The starting design is a 63-residue minibinder built from two helices, and its target is Dnd system-associated protein 4 from Burkholderiales, or possibly one domain of it. The design has no reliably predicted way of sitting on that protein.

Target sequence: MRKQSLFSKERLVYWSDEFTDAVNLLTGKDAQGNATHPPLCSLNADAIALAAAIGMRHKRKREFGNGVRKEISTATFATRGLEPYIFLVGLLGGSMTNVEILRPDNEELLIKEFEQYAAGGLEFLRAEFAQAPTKGADWVLEKLFTDPSKDARNQVIPDLI

Starting binder sequence: EEEDDEKIEDKLERKEDEFRTALKEFRKALRKGGGDNSDVSKLFKKLIEIAEEIFDMFFAFFD

Predicted structure:
Amino acid sequence: MRKQSLFSKERLVYWSDEFTDAVNLLTGKDAQGNATHPPLCSLNADAIALAAAIGMRHKRKREFGNGVRKEISTATFATRGLEPYIFLVGLLGGSMTNVEILRPDNEELLIKEFEQYAAGGLEFLRAEFAQAPTKGADWVLEKLFTDPSKDARNQVIPDLI
Amino acid sequence: EEEDDEKIEDKLERKEDEFRTALKEFRKALRKGGGDNSDVSKLFKKLIEIAEEIFDMFFAFFD
Repeated sequence: MRKQSLFSKERLVYWSDEFTDAVNLLTGKDAQGNATHPPLCSLNADAIALAAAIGMRHKRKREFGNGVRKEISTATFATRGLEPYIFLVGLLGGSMTNVEILRPDNEELLIKEFEQYAAGGLEFLRAEFAQAPTKGADWVLEKLFTDPSKDARNQVIPDLI
Repeated sequence: EEEDDEKIEDKLERKEDEFRTALKEFRKALRKGGGDNSDVSKLFKKLIEIAEEIFDMFFAFFD
């Protein structure tokens, strides 16, 4: 039984078409949609959620207009178990830092914050992938999450390495 | 020992479920109190704490 959606109604999460190649790389695809390498992310929704988390971690928030955009229903995020991450990113990184951010009337604002962090994360990942074209995406992502200055890091999770 | 040996994936899923539950409680309190009562403020802080724990575990996942 899939988990019930956290949103008051079905909503859309947008992402810019300019990041299609980065999303394809994360999902193991080439420009034609053919599988070419092991995917880090099974679906585009997984890739967008990952990118939003990376954007928030690296404080990369990017606006994009209503031009060429792709959309993913919040129902897809719910099926993937990803809806908490939309709320987490908007809550921790959002411009509205009080209880109001979680009101149903502000769900679109919450999603917009998530979208902007996803765009910032995709921009960050695209730049990192360009610097390491011969390495797998999982190797690059492993290096990106290691902060050389901090390392209050907990254990590496064995099942994904 | 048991919690120390538990897979990170299972810990993360449990925290995600805690967040889902806390969010539902928070929204229920919002409808009753309109956002100004102490229960709403406590639940909001709880949500922030759970969110930070999830992100700490998530990023440890890739390290």

All structures and binding changes here are computed predictions, not measurements. Each candidate adds mutations to the reference, the best design so far, and is compared with it.

Do L12F and F44Y help predicted binding, hurt it, or leave it alone?

Result: They are about neutral, and neither is kept. On the binder's first helix, Phe12 only grazes target Tyr85. On the second, Tyr44 lies against target Leu91 and Val99 and hydrogen-bonds to the Met96 backbone. These contacts do not translate into a predicted gain.

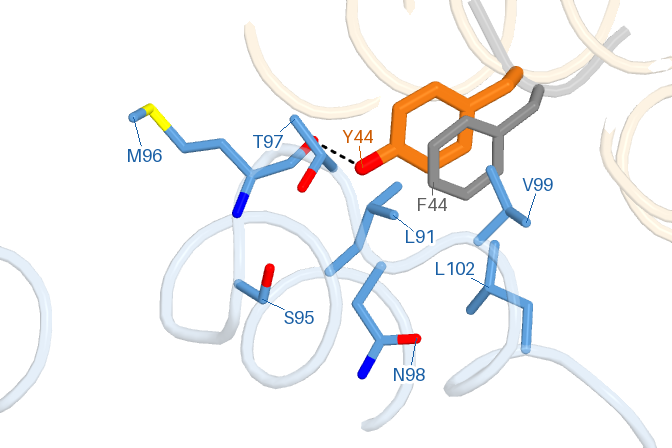
F44Y near target Leu91, Met96 and Val99, with the old side chain gray, the new one orange and target residues blue. Here and below, any dashes link polar atoms that lie close in one sampled model; the discussion ignores those that don't recur across predictions.

How would you characterise the impact of F19Q and I48Y on the modelled bound state?

Result: It is destabilised, so the starting design remains the reference. The first helix trades an aromatic ring for a polar amide, and the second gains a bulky phenol. Neither design docks convincingly, so contacts cannot explain the decline.

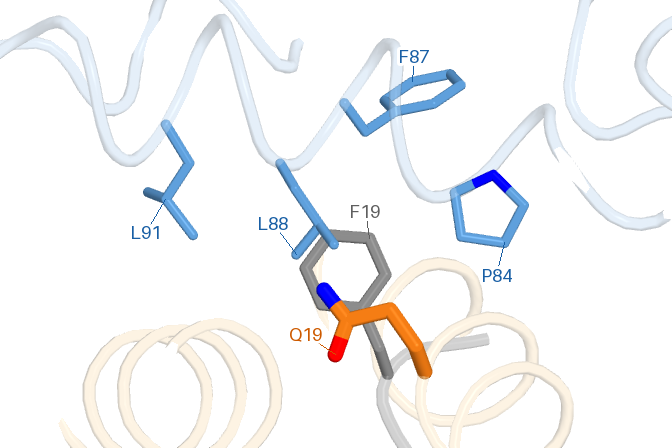
F19Q with target Pro84, Phe87, Leu88 and Leu91.

If E9R, R27V and F44R went into the binder, would the predicted complex be more or less stable?

Result: Less stable, and all are dropped. The first helix has one charge reversed and another removed, while a charge replaces a ring on the second. Losing hydrophobic surface at binder position 44 may matter, but the placement is too uncertain to say.

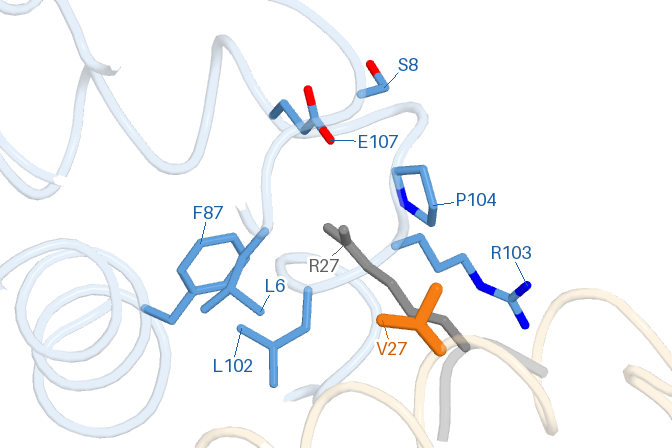
R27V with target Leu6, Phe87, Leu102 and Glu107.

What do D17G, A51N and D63E do to the computed strength of the complex?

Result: They weaken it and are discarded. Glycine and asparagine, one entering each helix, are both poor helix formers, while Glu63 merely lengthens the binder's last side chain. Less stable helices are a possible cause, with no dependable pose to confirm it.

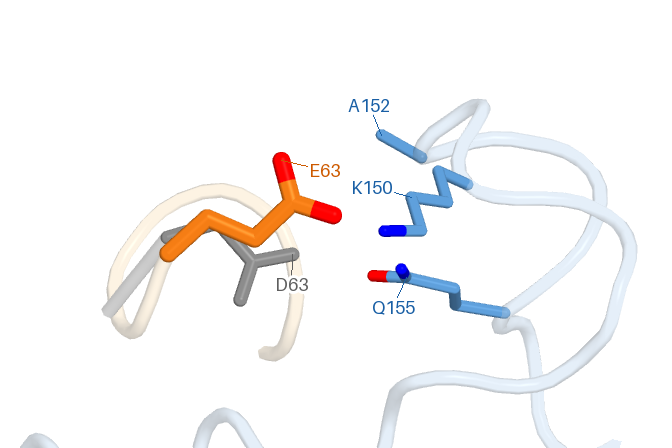
D63E near target Lys150, Ala152 and Gln155, with the old binder laid onto the new pose.

Are K7F, D17P and I54V expected to increase the binder's affinity for the target?

Result: No; a decrease is expected, and the reference stands. Binder Phe7 falls in the opening loop, and Val54 trims a side chain on the second helix. Pro17 could kink the first helix, since proline lacks a backbone hydrogen-bond donor, though the docking stays unresolved.

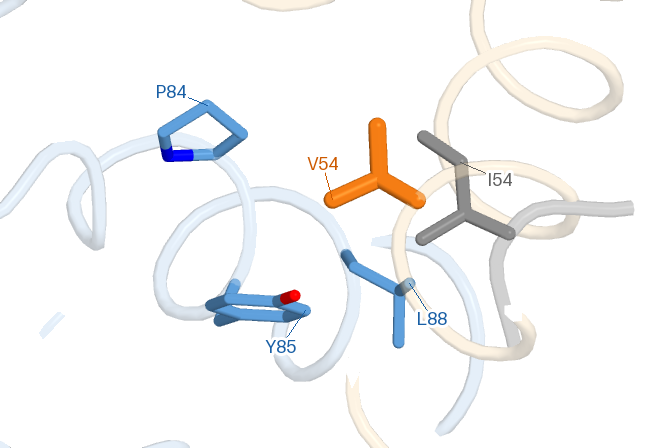
I54V with target Pro84, Tyr85 and Leu88.

How do R20Q and F62H rate for predicted binding: helpful, harmful or neutral?

Result: Harmful, so neither is retained. The first helix loses a positive charge, and the end of the second receives a more polar ring. Again there is no trustworthy interface from which to read a cause.

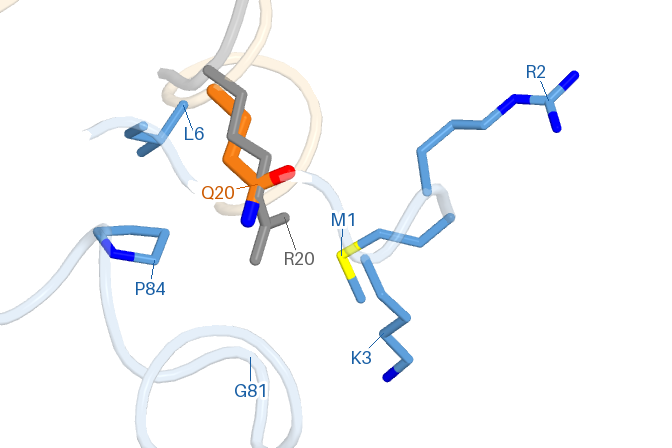
R20Q with target Lys3, Leu6, Gly81 and Pro84.

What is the impact of F26I on the modelled bound state?

Result: It is stabilised, and this candidate becomes the reference. The binder now settles into a defined position, with Ile26 on its first helix resting against target Leu102. A compact aliphatic side chain probably fits beside that leucine more easily than a broad ring.

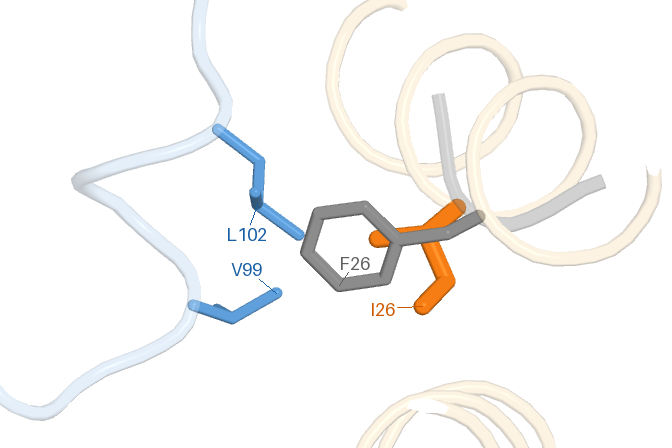
F26I with target Val99 and Leu102.

With F44W in the binder, would the predicted complex be more or less stable?

Result: More stable, and the mutation is carried forward. Binder Phe44 already meets target Leu91, Asn98, Val99 and Leu102. Tryptophan keeps these partners and also reaches Ile101, suggesting that its larger ring covers this mostly hydrophobic patch more fully.

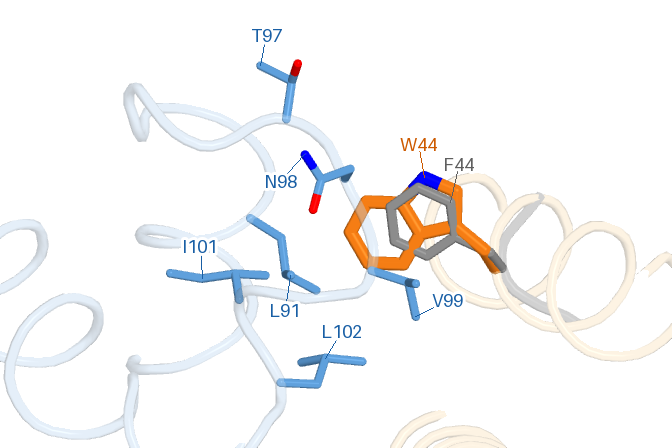
F44W with target Leu91, Asn98, Val99, Ile101 and Leu102.

What do E9R, R20E and W44Y do to the computed strength of the complex?

Result: They weaken it, and the reference is unchanged. Binder position 9 stays clear of the target either way. Glu20 retains target Leu6 but gives up arginine's contact with Pro84 and its hydrogen bond to the Gly81 backbone, whose carbonyl needs a donor. Binder Tyr44 no longer reaches target Ile101 or Leu102. Either loss could account for the decline.

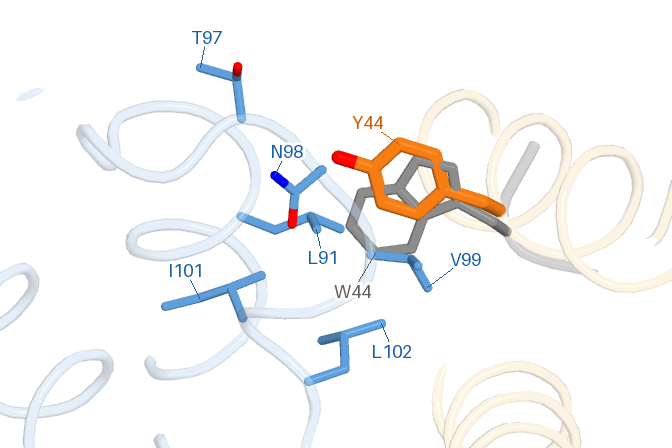
W44Y with target Leu91, Val99, Ile101 and Leu102.

Are K24L and R27K expected to raise affinity?

Result: Yes, an increase is expected, and both join the reference. On the first helix, position 24 exchanges a hydrogen bond to target Gln4 for nonpolar contact with Leu6. Binder Lys27 preserves arginine's salt bridge with target Glu107 and hydrogen bond to the Leu102 backbone, loses the bond to the Leu6 backbone, and leans on Phe87. Binder Ile48 slips off target Leu92. Added packing with the charge preserved may explain the gain, though neither mutation is tested alone.

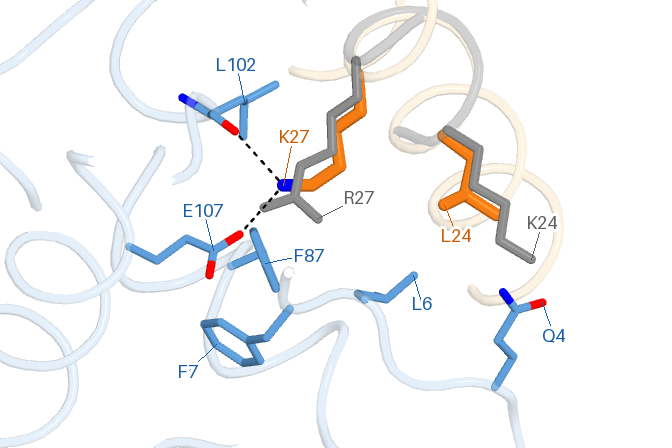
R27K and K24L with target Gln4, Leu6, Phe87, Leu102 and Glu107.

Do F58Y, F59L and D63S help predicted binding, hurt it, or make no difference?

Result: They help, and all are kept. Near the binder's C-terminus, Tyr58 maintains the ring's contacts with target Leu50 and Ala53, adds Tyr85, and hydrogen-bonds to the Leu50 backbone. Binder Leu59 lets go of target Ile54 but holds Ala53, Arg57 and Phe145, while Ser63 sits closer against Phe145 than aspartate does. Binder Phe55 also picks up target Ala53, and Phe62 picks up Leu40 and Leu50. The whole end appears better seated, so credit belongs to the group.

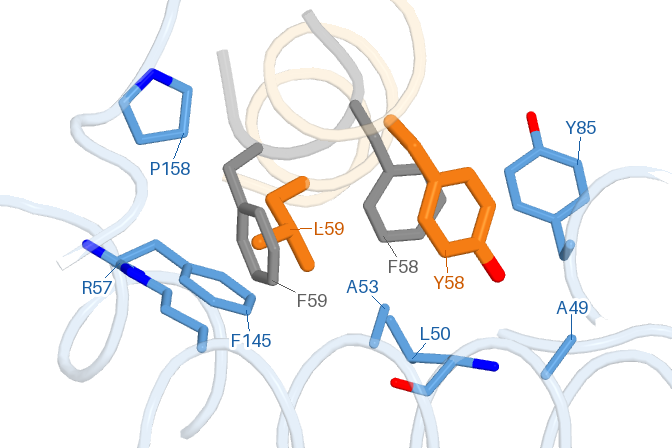
F58Y and F59L with target Leu50, Ala53, Arg57, Tyr85 and Phe145.

How would you characterise the impact of I54T on the modelled bound state?

Result: It is essentially unaltered, and Ile54 stays. On the second helix, the smaller, more polar threonine keeps target Leu88 but loses Tyr85. Binder Phe19 and Ile26 gain contacts with the target while Arg20 and Leu30 lose some, and these shifts may roughly cancel.

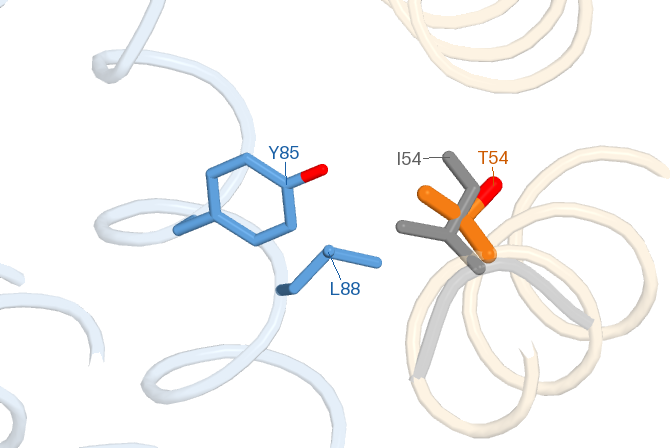
I54T with target Tyr85 and Leu88.

If L23R and L47V went in, would the predicted complex be more or less stable?

Result: Far less stable, and both are rejected. In the reference, binder Leu23 nestles among target Leu6, Phe87 and Leu102, and binder Leu47 touches target Leu91. The candidate no longer finds a reliable pose. Forcing a charge into that hydrophobic cluster is a likely cause, although shortening position 47 may contribute.

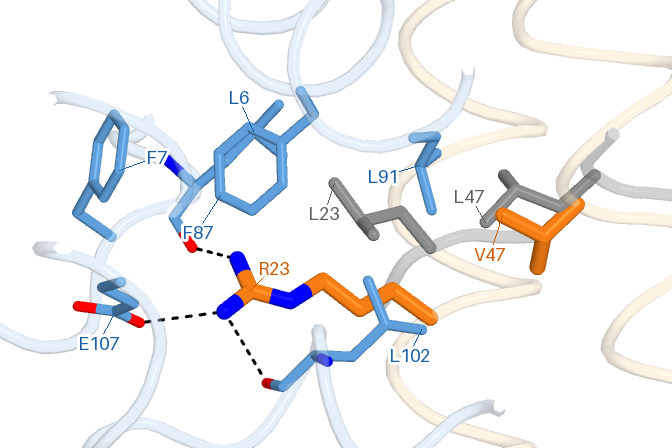
L23R and L47V with target Leu6, Phe87, Leu91 and Leu102.

What do E16K, A51Q and A60S do to the computed strength of the complex?

Result: They weaken it greatly, and none is kept. Binder Lys16 stays against target Tyr85 but loses glutamate's hydrogen bond to it, bonding instead to the Gly81 backbone. Binder Arg20 loses target Gly81 and Pro84, perhaps displaced by the new positive charge. On the second helix, Gln51 keeps target Leu92 but loses Leu88, and may be too large and polar for alanine's place. Binder Leu47 also leaves target Leu91, while position 60 remains off the interface.

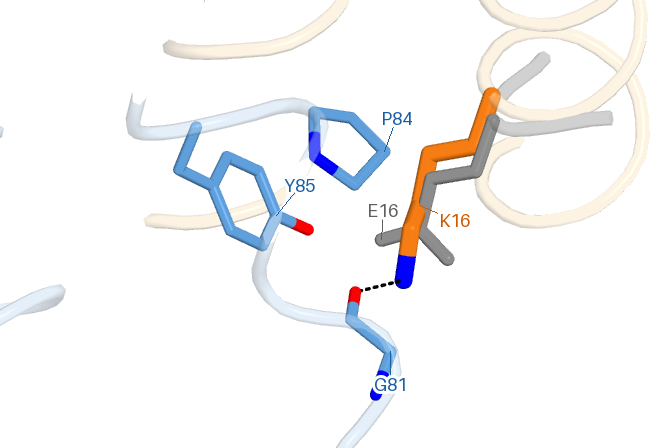
E16K with target Gly81, Pro84 and Tyr85.

Is W44E expected to increase affinity?

Result: No; a decrease is expected, so tryptophan stays. Glutamate still touches target Asn98 and Val99 but abandons Leu91, Ile101 and Leu102. Binder Arg20 and Leu30 shed contacts too, although Ile26 gains target Val99. A short, charged side chain seems a poor cover for this hydrophobic surface.

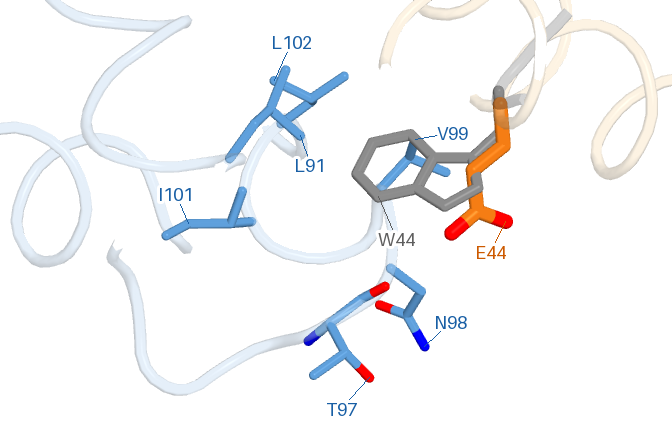
W44E with target Leu91, Asn98, Val99, Ile101 and Leu102.

How do S38P, F55T and M57L rate for predicted binding: helpful, harmful or neutral?

Result: Helpful, and this candidate becomes the reference. Binder positions 38 and 57, both on the second helix, have no lasting target contact before or after. Thr55 keeps target Met56 while giving up phenylalanine's contacts with Ala53, Arg57, Leu88 and Leu92. Elsewhere, binder Phe19 gains target Leu88, Ile48 regains Leu92, and the Gly33 backbone hydrogen-bonds to target Arg103. Removing the ring may let the helices settle, or proline may steady the start of its helix; the effects cannot be separated.

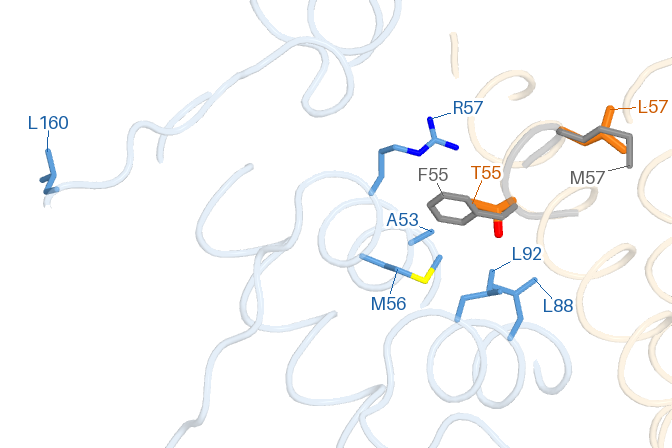
F55T and M57L with target Ala53, Met56, Arg57, Leu88 and Leu92.

What is the impact of T21D on the modelled bound state?

Result: It is practically unaltered, and the mutation is not adopted. Binder position 21 lies on the first helix but engages the target with neither side chain, which probably explains why the added charge matters little.

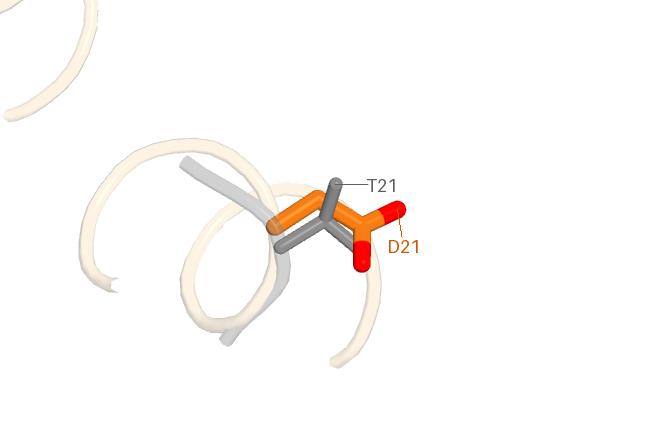
T21D, with no target residue close enough to be drawn.

With L23I in the binder, would the predicted complex be more or less stable?

Result: About equally stable, and Leu23 is retained. Isoleucine keeps target Leu6 and Phe87 but misses Leu102, and binder Ile48 loses target Leu91. The site appears to tolerate different branching when the side chain stays hydrophobic and similar in size.

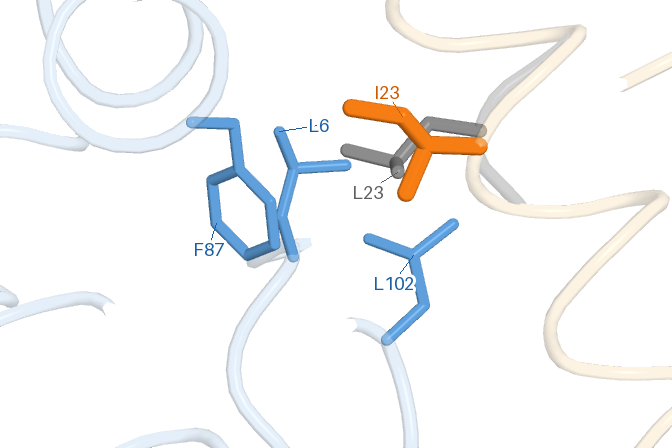
L23I with target Leu6, Phe87 and Leu102.

What do L24Y, L30V and E52W do to the computed strength of the complex?

Result: They weaken it and are left out. Binder Tyr24 loses leucine's hold on target Gln4 and Leu6, and the shorter Val30 keeps target Val99 and Arg103 but misses Leu102. On the second helix, Trp52 adds target Met56 to its Leu92 contact. Binder Lys27, Gly33 and Ile48 also lose interactions, so the extra ring may not make up for a looser fit elsewhere.

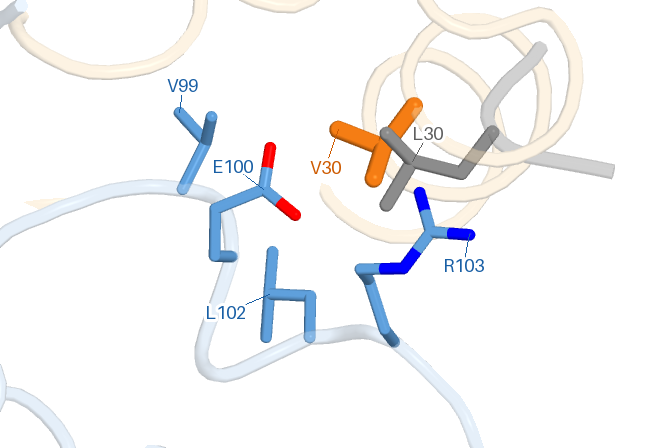
L30V with target Val99, Leu102 and Arg103.

The best design overall carries K24L, F26I, R27K, S38P, F44W, F55T, M57L, F58Y, F59L and D63S. It is predicted to bind far better than the start, with a confidently modelled interface.

Final binder sequence: EEEDDEKIEDKLERKEDEFRTALLEIKKALRKGGGDNPDVSKLWKKLIEIAEEITDLYLAFFS

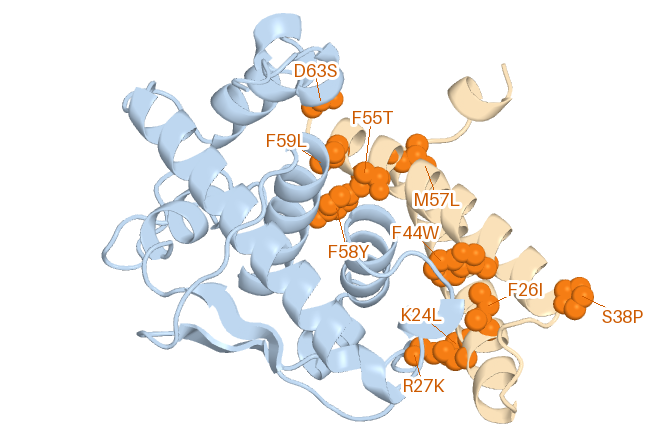
The whole final complex, with the target pale blue, the binder pale orange and side chains that differ from the start as orange spheres.

What does this target want from a binder?

The predictions favor a hydrophobic face spanning both helices. The clearest preferences, each seen in a single mutation, are compact isoleucine at binder position 26, beside target Leu102, and tryptophan at 44, across target Leu91, Val99, Ile101 and Leu102. Position 23 suits leucine or isoleucine against target Leu6 and Phe87. Binder Phe19, Leu24, Leu30, Leu47, Ile48 and Ala51 extend this nonpolar face, while Tyr58, Leu59 and Phe62 cover the patch formed by target Leu40, Leu50, Ala53 and Phe145.

Around it, the predictions favor matched polar partners: binder Glu16 with target Tyr85, a positive residue at 27 with target Glu107, and binder Asp17 and Asp56 with target Lys3 and Arg57, respectively. Binder positions 21 and 54 tolerate the polar replacements tried, and threonine suffices at 55.

The predictions disfavor putting charge into the hydrophobic face, as at binder position 44 and probably 23. Evidence from combined mutations also cautions against reversing the charges at 16 and 20, enlarging Ala51, shortening Leu30 or Leu47, and placing glycine or proline in the middle of a helix.